# Binder edits against an Escherichia NleG effector

The target was a T3SS effector of the NleG family from Escherichia, possibly a single domain of it.

Target sequence: CPLTLDKHANGVFMRNSQGAEICSLYDKDALVQLVETGGAHPLSREPITESMIMRKDECHFDTKREAFCCK

Starting minibinder: QSEEERARRQFPALNSPEGRRALRVMLDVVRRGRTGEEAAEEIRRRLSSSSERRWASAAQQAVRALFREGGHRHLSVAALAQLFMYHFFSQ

Structure prediction before any mutation:
Amino acid sequence: CPLTLDKHANGVFMRNSQGAEICSLYDKDALVQLVETGGAHPLSREPITESMIMRKDECHFDTKREAFCCK
Amino acid sequence: QSEEERARRQFPALNSPEGRRALRVMLDVVRRGRTGEEAAEEIRRRLSSSSERRWASAAQQAVRALFREGGHRHLSVAALAQLFMYHFFSQ
């Protein structure tokens, strides 16, 4: 059921580049598909690594930087 | 060729009629609101249909959070869209 699946749709944070504090929000299903097909990081063009993928509770919105950030 | 179009490419859910309208309302309200509660109430009024309920809730949460932090008047469309979708995905 598409409506049931939509109830559980989530965003996932990924660092903008390896080791970056600044991160961006992505659609979870789109990101999973990108990784499964071996796609490069959309912003940095580097390989996507697990250390780039952040949980929702690891990131916060920083108004000064106008971006989501993680440690 | 707008920042809104870029946001819709990043978040396909924003291509729905409800999502497009909610983003526009939020952008307008953030630039014009004096408090998070005033902004949230305006959003509730302008996105009042049942099909817009989830979108309105996310926008209300986003503007309340944004106004608590300050600096909202100069936030880019890209940043606002991410904050908006953060709350949308969190429901």

All structures and binding effects here were inferred by computation rather than observed.

## Contacts around target Phe13, Leu25 and Thr63

Step 1 changed tyrosine 86 to leucine in the binder's fifth helix, where the ring had rested against target Phe13, Lys56 and Phe68. With this edit present, the binder's hold was predicted to loosen. Leucine kept both phenylalanines but lost Lys56, probably because it was too short to span the patch. The starting design remained the template.

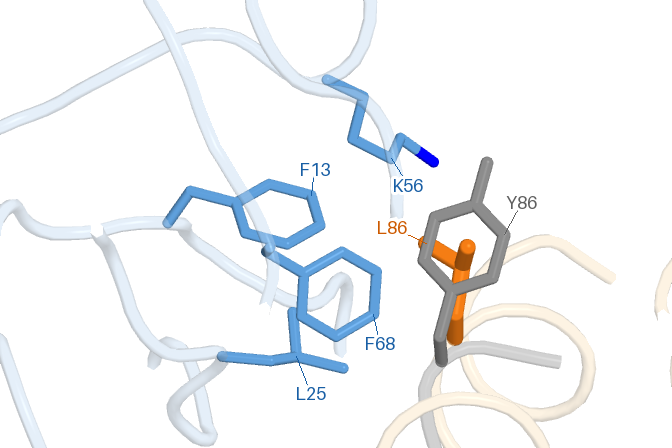
Tyrosine 86 to leucine near target Phe13, Lys56 and Phe68, with the old side chain gray, the new one orange and target residues blue. The close-ups each come from a single predicted structure, whose polar contacts are dashed; some don't hold up in repeat predictions, and the text doesn't count them.

Step 2 changed glutamate 69 to arginine in the fourth helix, where glutamate had grazed target Thr63. In silico, affinity stayed about the same, and the edit was dropped. Arginine only brushed target Phe61 and Thr63, suggesting that reversing the charge gained little without a firm contact.

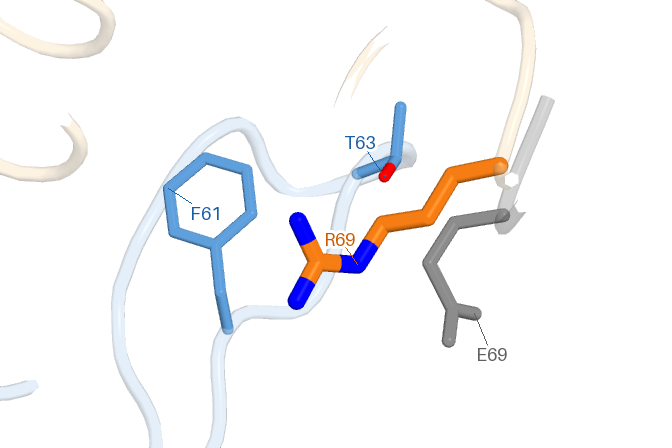
Glutamate 69 to arginine beside target Phe61 and Thr63.

Step 3 changed glutamine 10 to phenylalanine in the first helix, replacing a hydrogen bond donor to the backbone of target Leu25. The prediction was stronger binding, and this design became the template. The ring settled against target Tyr26 and Leu43, while its backbone hydrogen-bonded to that of target Asp27. Covering this nonpolar surface, together with the new backbone bond, apparently outweighed the bond lost.

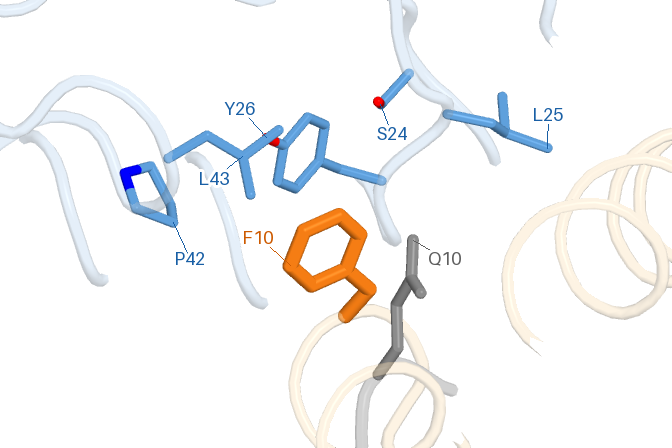
Glutamine 10 to phenylalanine among target Leu25, Tyr26 and Leu43.

Step 4 changed glutamate 69 to glutamine. In the new template, the glutamate lay against target Thr63. With the amide in place, the modelled hold tightened, and the edit was carried forward. Glutamine kept that contact and added a hydrogen bond to Thr63. A neutral amide of the same length probably suited the site because it could both donate and accept hydrogen bonds without burying a charge.

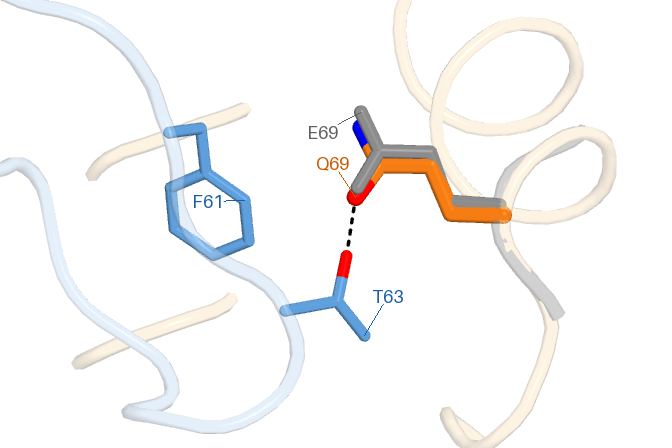
Glutamate 69 to glutamine beside target Phe61 and Thr63.

## The second helix and the central contacts

Step 5 changed valine 25 to alanine in the binder's second helix, at a position with no lasting target contact. Computed affinity was essentially unaltered, and the template stood. Alanine also stayed clear of the target, which probably explained the tolerance.

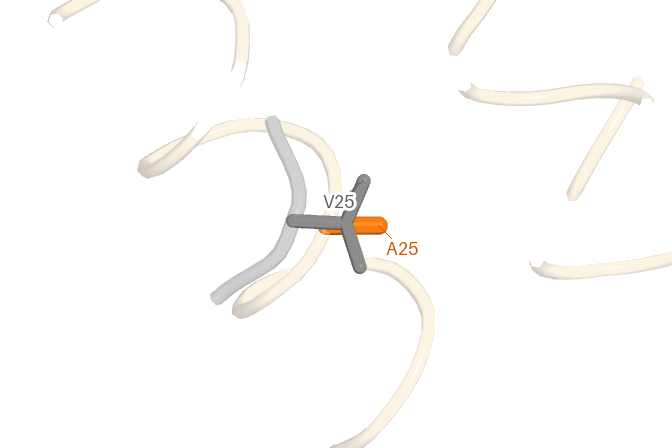
Valine 25 to alanine, with no target residue close enough to show.

Step 6 changed glutamine 82 to asparagine in the fifth helix. Glutamine had nestled against target Ser24, Leu25 and Phe68 and hydrogen-bonded to the Leu25 backbone. Predicted binding weakened sharply, and the edit was discarded. Asparagine kept all these contacts, and binder Phe10 even gained one with target Pro42, so the contacts did not explain the loss. The shorter side chain may have reached its partner only with strain.

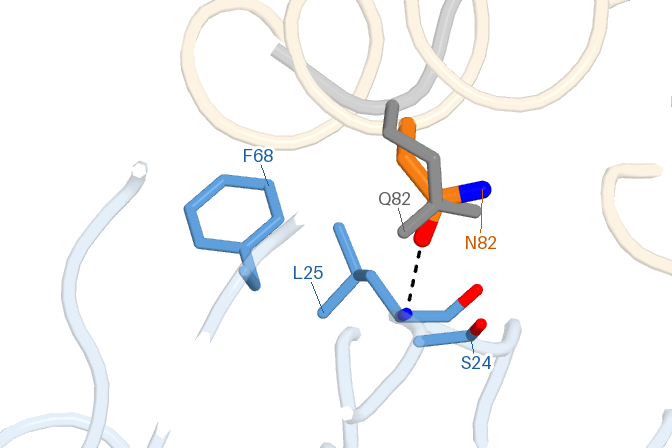
Glutamine 82 to asparagine against target Ser24, Leu25 and Phe68.

## The Thr63 and Glu66 side and the Asn10 loop

Step 7 combined glutamine 69 to serine, serine 76 to isoleucine and alanine 79 to threonine. Gln69 had hydrogen-bonded to target Thr63, Ser76 in a loop had grazed target Glu66, and Ala79 in the fifth helix had sat against Glu66. With these edits, the hold was predicted to loosen greatly, so the template stayed. The variant could not be placed reliably on the target. Lost reach at 69 or crowding near Glu66 was plausible, but no single edit could be blamed.

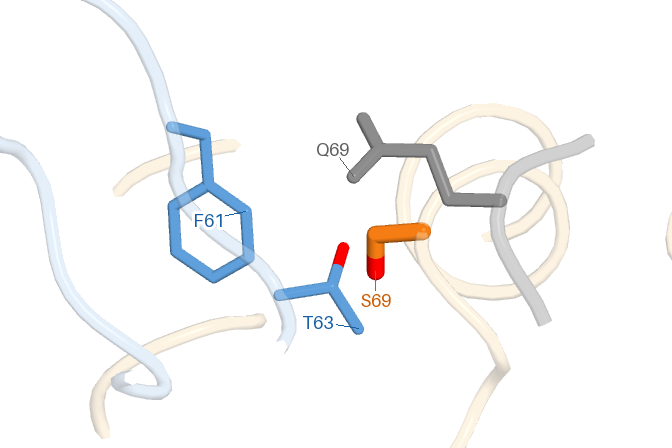
Glutamine 69 to serine near target Phe61 and Thr63, with the variant laid onto the template's pose.

Step 8 combined phenylalanine 10 to methionine, glutamine 69 to asparagine and phenylalanine 89 to asparagine. Phe10 had engaged target Tyr26, Asp27 and Leu43, and Gln69 target Thr63. Phe89, in the fifth helix, had covered target Asn10, Gly11, Leu25 and Asp27. In silico, affinity fell steeply, and the edits were dropped. Met10 retained only Tyr26, Asn69 merely skimmed Thr63, and Asn89 retained only Asn10. Thinner contact at every edited site probably contributed, in unknown shares.

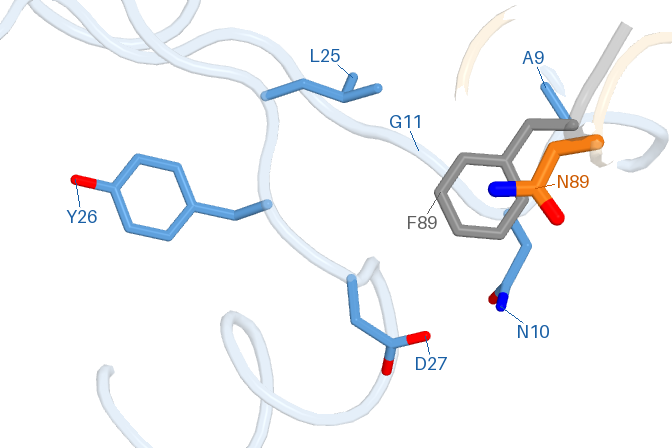
Phenylalanine 89 to asparagine beside target Asn10, Gly11, Leu25 and Asp27.

## The fourth and fifth helices

Step 9 changed the binder's glutamine 61 to arginine, at a fourth-helix position without steady target contact. The prediction left binding about as it was, and the template was retained. Arginine found no partner either, so its charge presumably had little to act on.

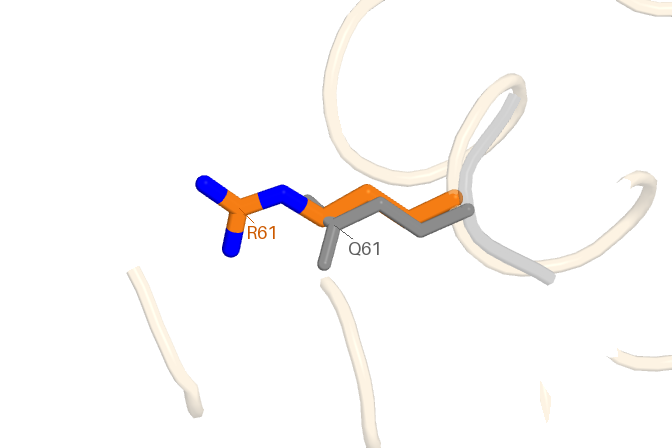
Glutamine 61 to arginine, with no target residue in range.

Step 10 changed leucine 83 to isoleucine in the fifth helix, where leucine had leaned on target Phe61. With isoleucine present, the modelled hold loosened, and leucine was kept. Isoleucine still met Phe61, but binder Ala79 lost its contact with target Glu66. Branching closer to the backbone may have shifted how the helix sat.

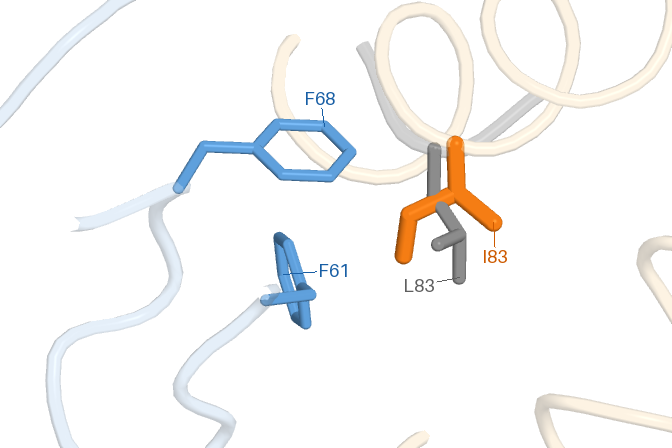
Leucine 83 to isoleucine near target Phe61 and Phe68.

Step 11 changed methionine 85 to tryptophan in the same helix, where methionine had only brushed target Leu25. Computed affinity dropped heavily, and the edit was discarded. No dependable bound arrangement emerged. The rigid indole may have been too bulky for a space that flexible methionine could fit.

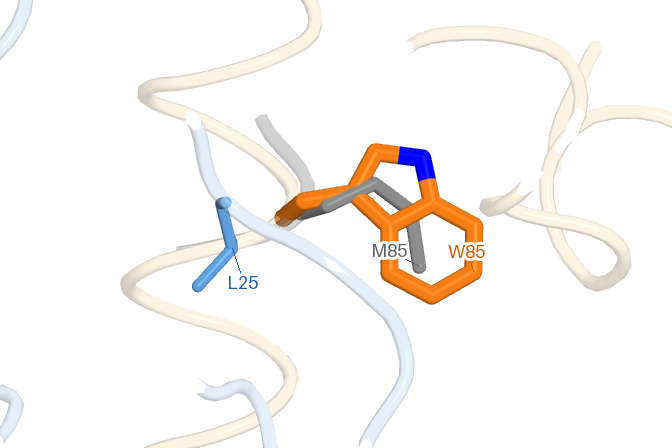
Methionine 85 to tryptophan near target Leu25.

## Positions outside the contact surface

Step 12 combined arginine 8 to tyrosine in the first helix, glycine 33 to alanine in a loop, and arginine 68 to glutamine in the fourth helix. None of these binder residues had touched the target steadily. Binding was predicted to strengthen, and all three edits entered the template. The replacements made no steady contact either, although binder Phe10 now also met target Ser24. An indirect effect on the binder's shape or charge was possible, but no edit could be credited individually.

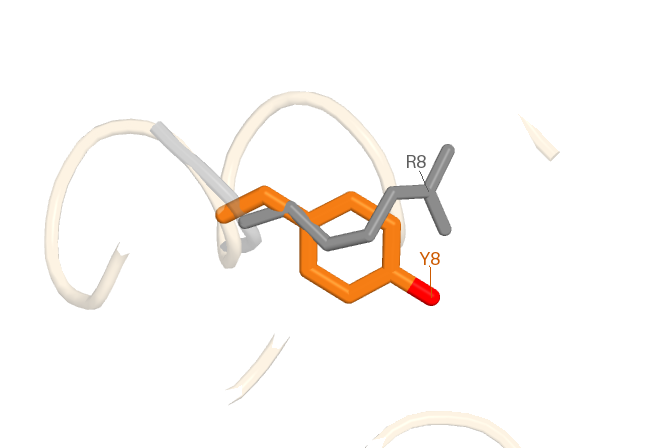
Arginine 8 to tyrosine, with no target residue near enough to draw.

Step 13 changed glutamate 52 to arginine, at a fourth-helix position with no persistent target contact. With this edit, the predicted hold stayed much the same, as did the template. Arginine also remained off the interface, probably too distant for the charge reversal to matter.

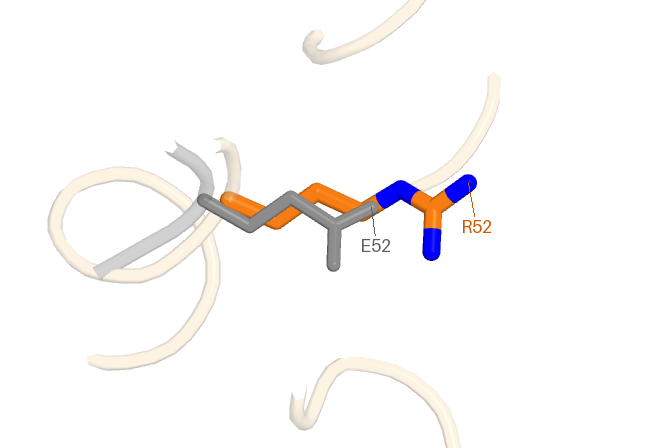
Glutamate 52 to arginine, with no target residue in range.

## Combined edits around the interface

Step 14 combined phenylalanine 10 to isoleucine, glutamine 69 to aspartate and leucine 83 to isoleucine. Phe10 had engaged target Ser24, Tyr26, Asp27 and Leu43. Gln69 had hydrogen-bonded to target Thr63, including its backbone, and Leu83 had met target Phe61. In silico, affinity was much lower, and the edits were dropped. Ile10 only skimmed target Leu25 and Asp27, and Asp69 lost the hydrogen bonds. Ile83 added target Phe68, but binder Ala79 again lost target Glu66. Isoleucine 83 had been unfavorable alone, and the shorter residues at 10 and 69 probably added to the cost.

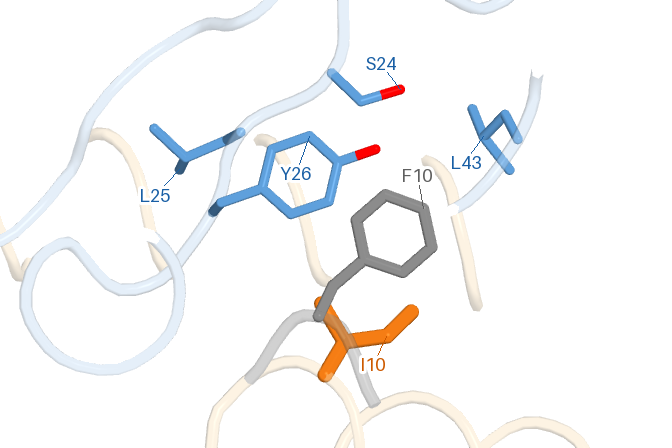
Phenylalanine 10 to isoleucine among target Ser24, Leu25, Tyr26 and Leu43.

Step 15 combined valine 25 to alanine, glutamate 52 to arginine and glutamine 61 to arginine, all at binder positions lacking steady target contact. Predicted binding was largely unchanged, and the template stood. None of the replacements engaged the target, and edits that had been neutral separately stayed neutral together.

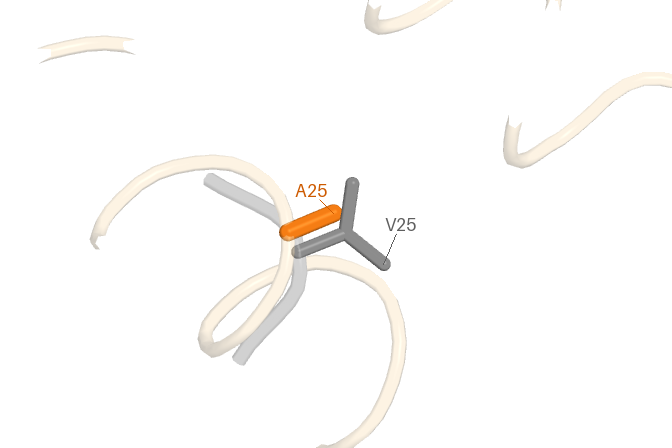
Valine 25 to alanine, with no target residue close enough to appear.

Step 16 combined phenylalanine 11 to tyrosine, leucine 66 to tyrosine and phenylalanine 89 to tyrosine. In the binder, loop residue Phe11 had lain against target Leu25 and Tyr26, and fourth-helix Leu66 had grazed target Thr63. Phe89 had covered target Asn10, Gly11, Leu25 and Asp27. With these edits, the modelled hold loosened greatly, and none was kept. Tyr11 hydrogen-bonded to the target's Leu25 backbone but lost Tyr26, while Tyr66 made no steady contact. Tyr89 added target Ala9 and a hydrogen bond to Asp27, and binder Gln69 reached target Phe61. However, binder Phe10 lost target Leu43, and binder Leu75 and Ser76 lost target Glu66. The new bonds may have come at the price of a shifted overall fit.

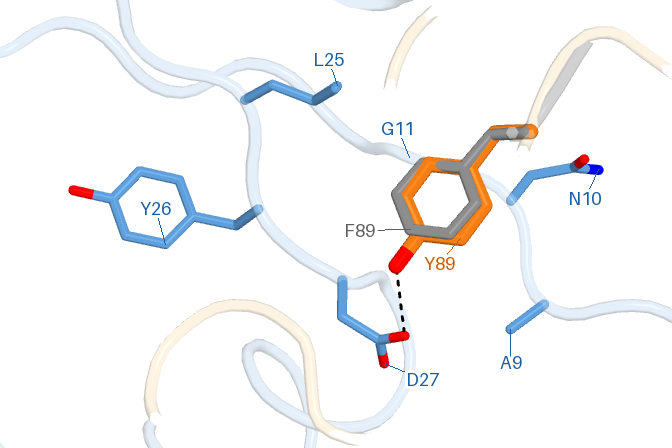
Phenylalanine 89 to tyrosine beside target Ala9, Asn10, Gly11, Leu25 and Asp27.

## What the predictions favored

The best design was the template from step 12, carrying Tyr8, Phe10, Ala33, Gln68 and Gln69. It was predicted to bind far better than the start, with a confidently modelled interface.

Final sequence: QSEEERAYRFFPALNSPEGRRALRVMLDVVRRARTGEEAAEEIRRRLSSSSERRWASAAQQAVRALFQQGGHRHLSVAALAQLFMYHFFSQ

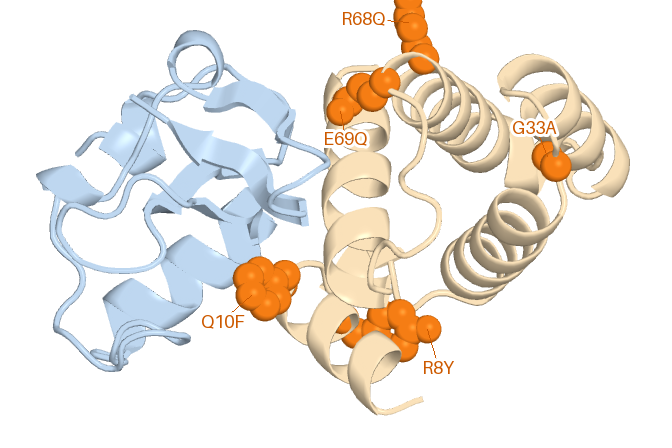
The final complex, with the target pale blue, the binder pale orange and side chains that differ from the start as orange spheres.

The predictions favored an aromatic ring at binder position 10, against target Tyr26 and Leu43, and a long neutral amide at 69 to hydrogen-bond with target Thr63. In the fifth helix, they favored full-length glutamine at 82 for the target's Leu25 backbone, leucine at 83 against target Phe61, and tyrosine at 86 across target Phe13, Lys56 and Phe68.

Binder Phe11 and Phe89 covered the surface around target Leu25, and the small Ser76 and Ala79 met target Glu66. These were changed only in combinations, so the case for keeping them was less direct. Binder Pro12, His72, Leu75 and Ser90 also made contacts but were never varied.

The predictions argued against shortening 82 or 86, placing isoleucine at 83 or tryptophan at 85, and adding hydrogen bonds at the expense of existing packing. The edits at binder positions 25, 52 and 61 made little predicted difference, although the joint change at 8, 33 and 68 suggested that residues outside the interface could still matter.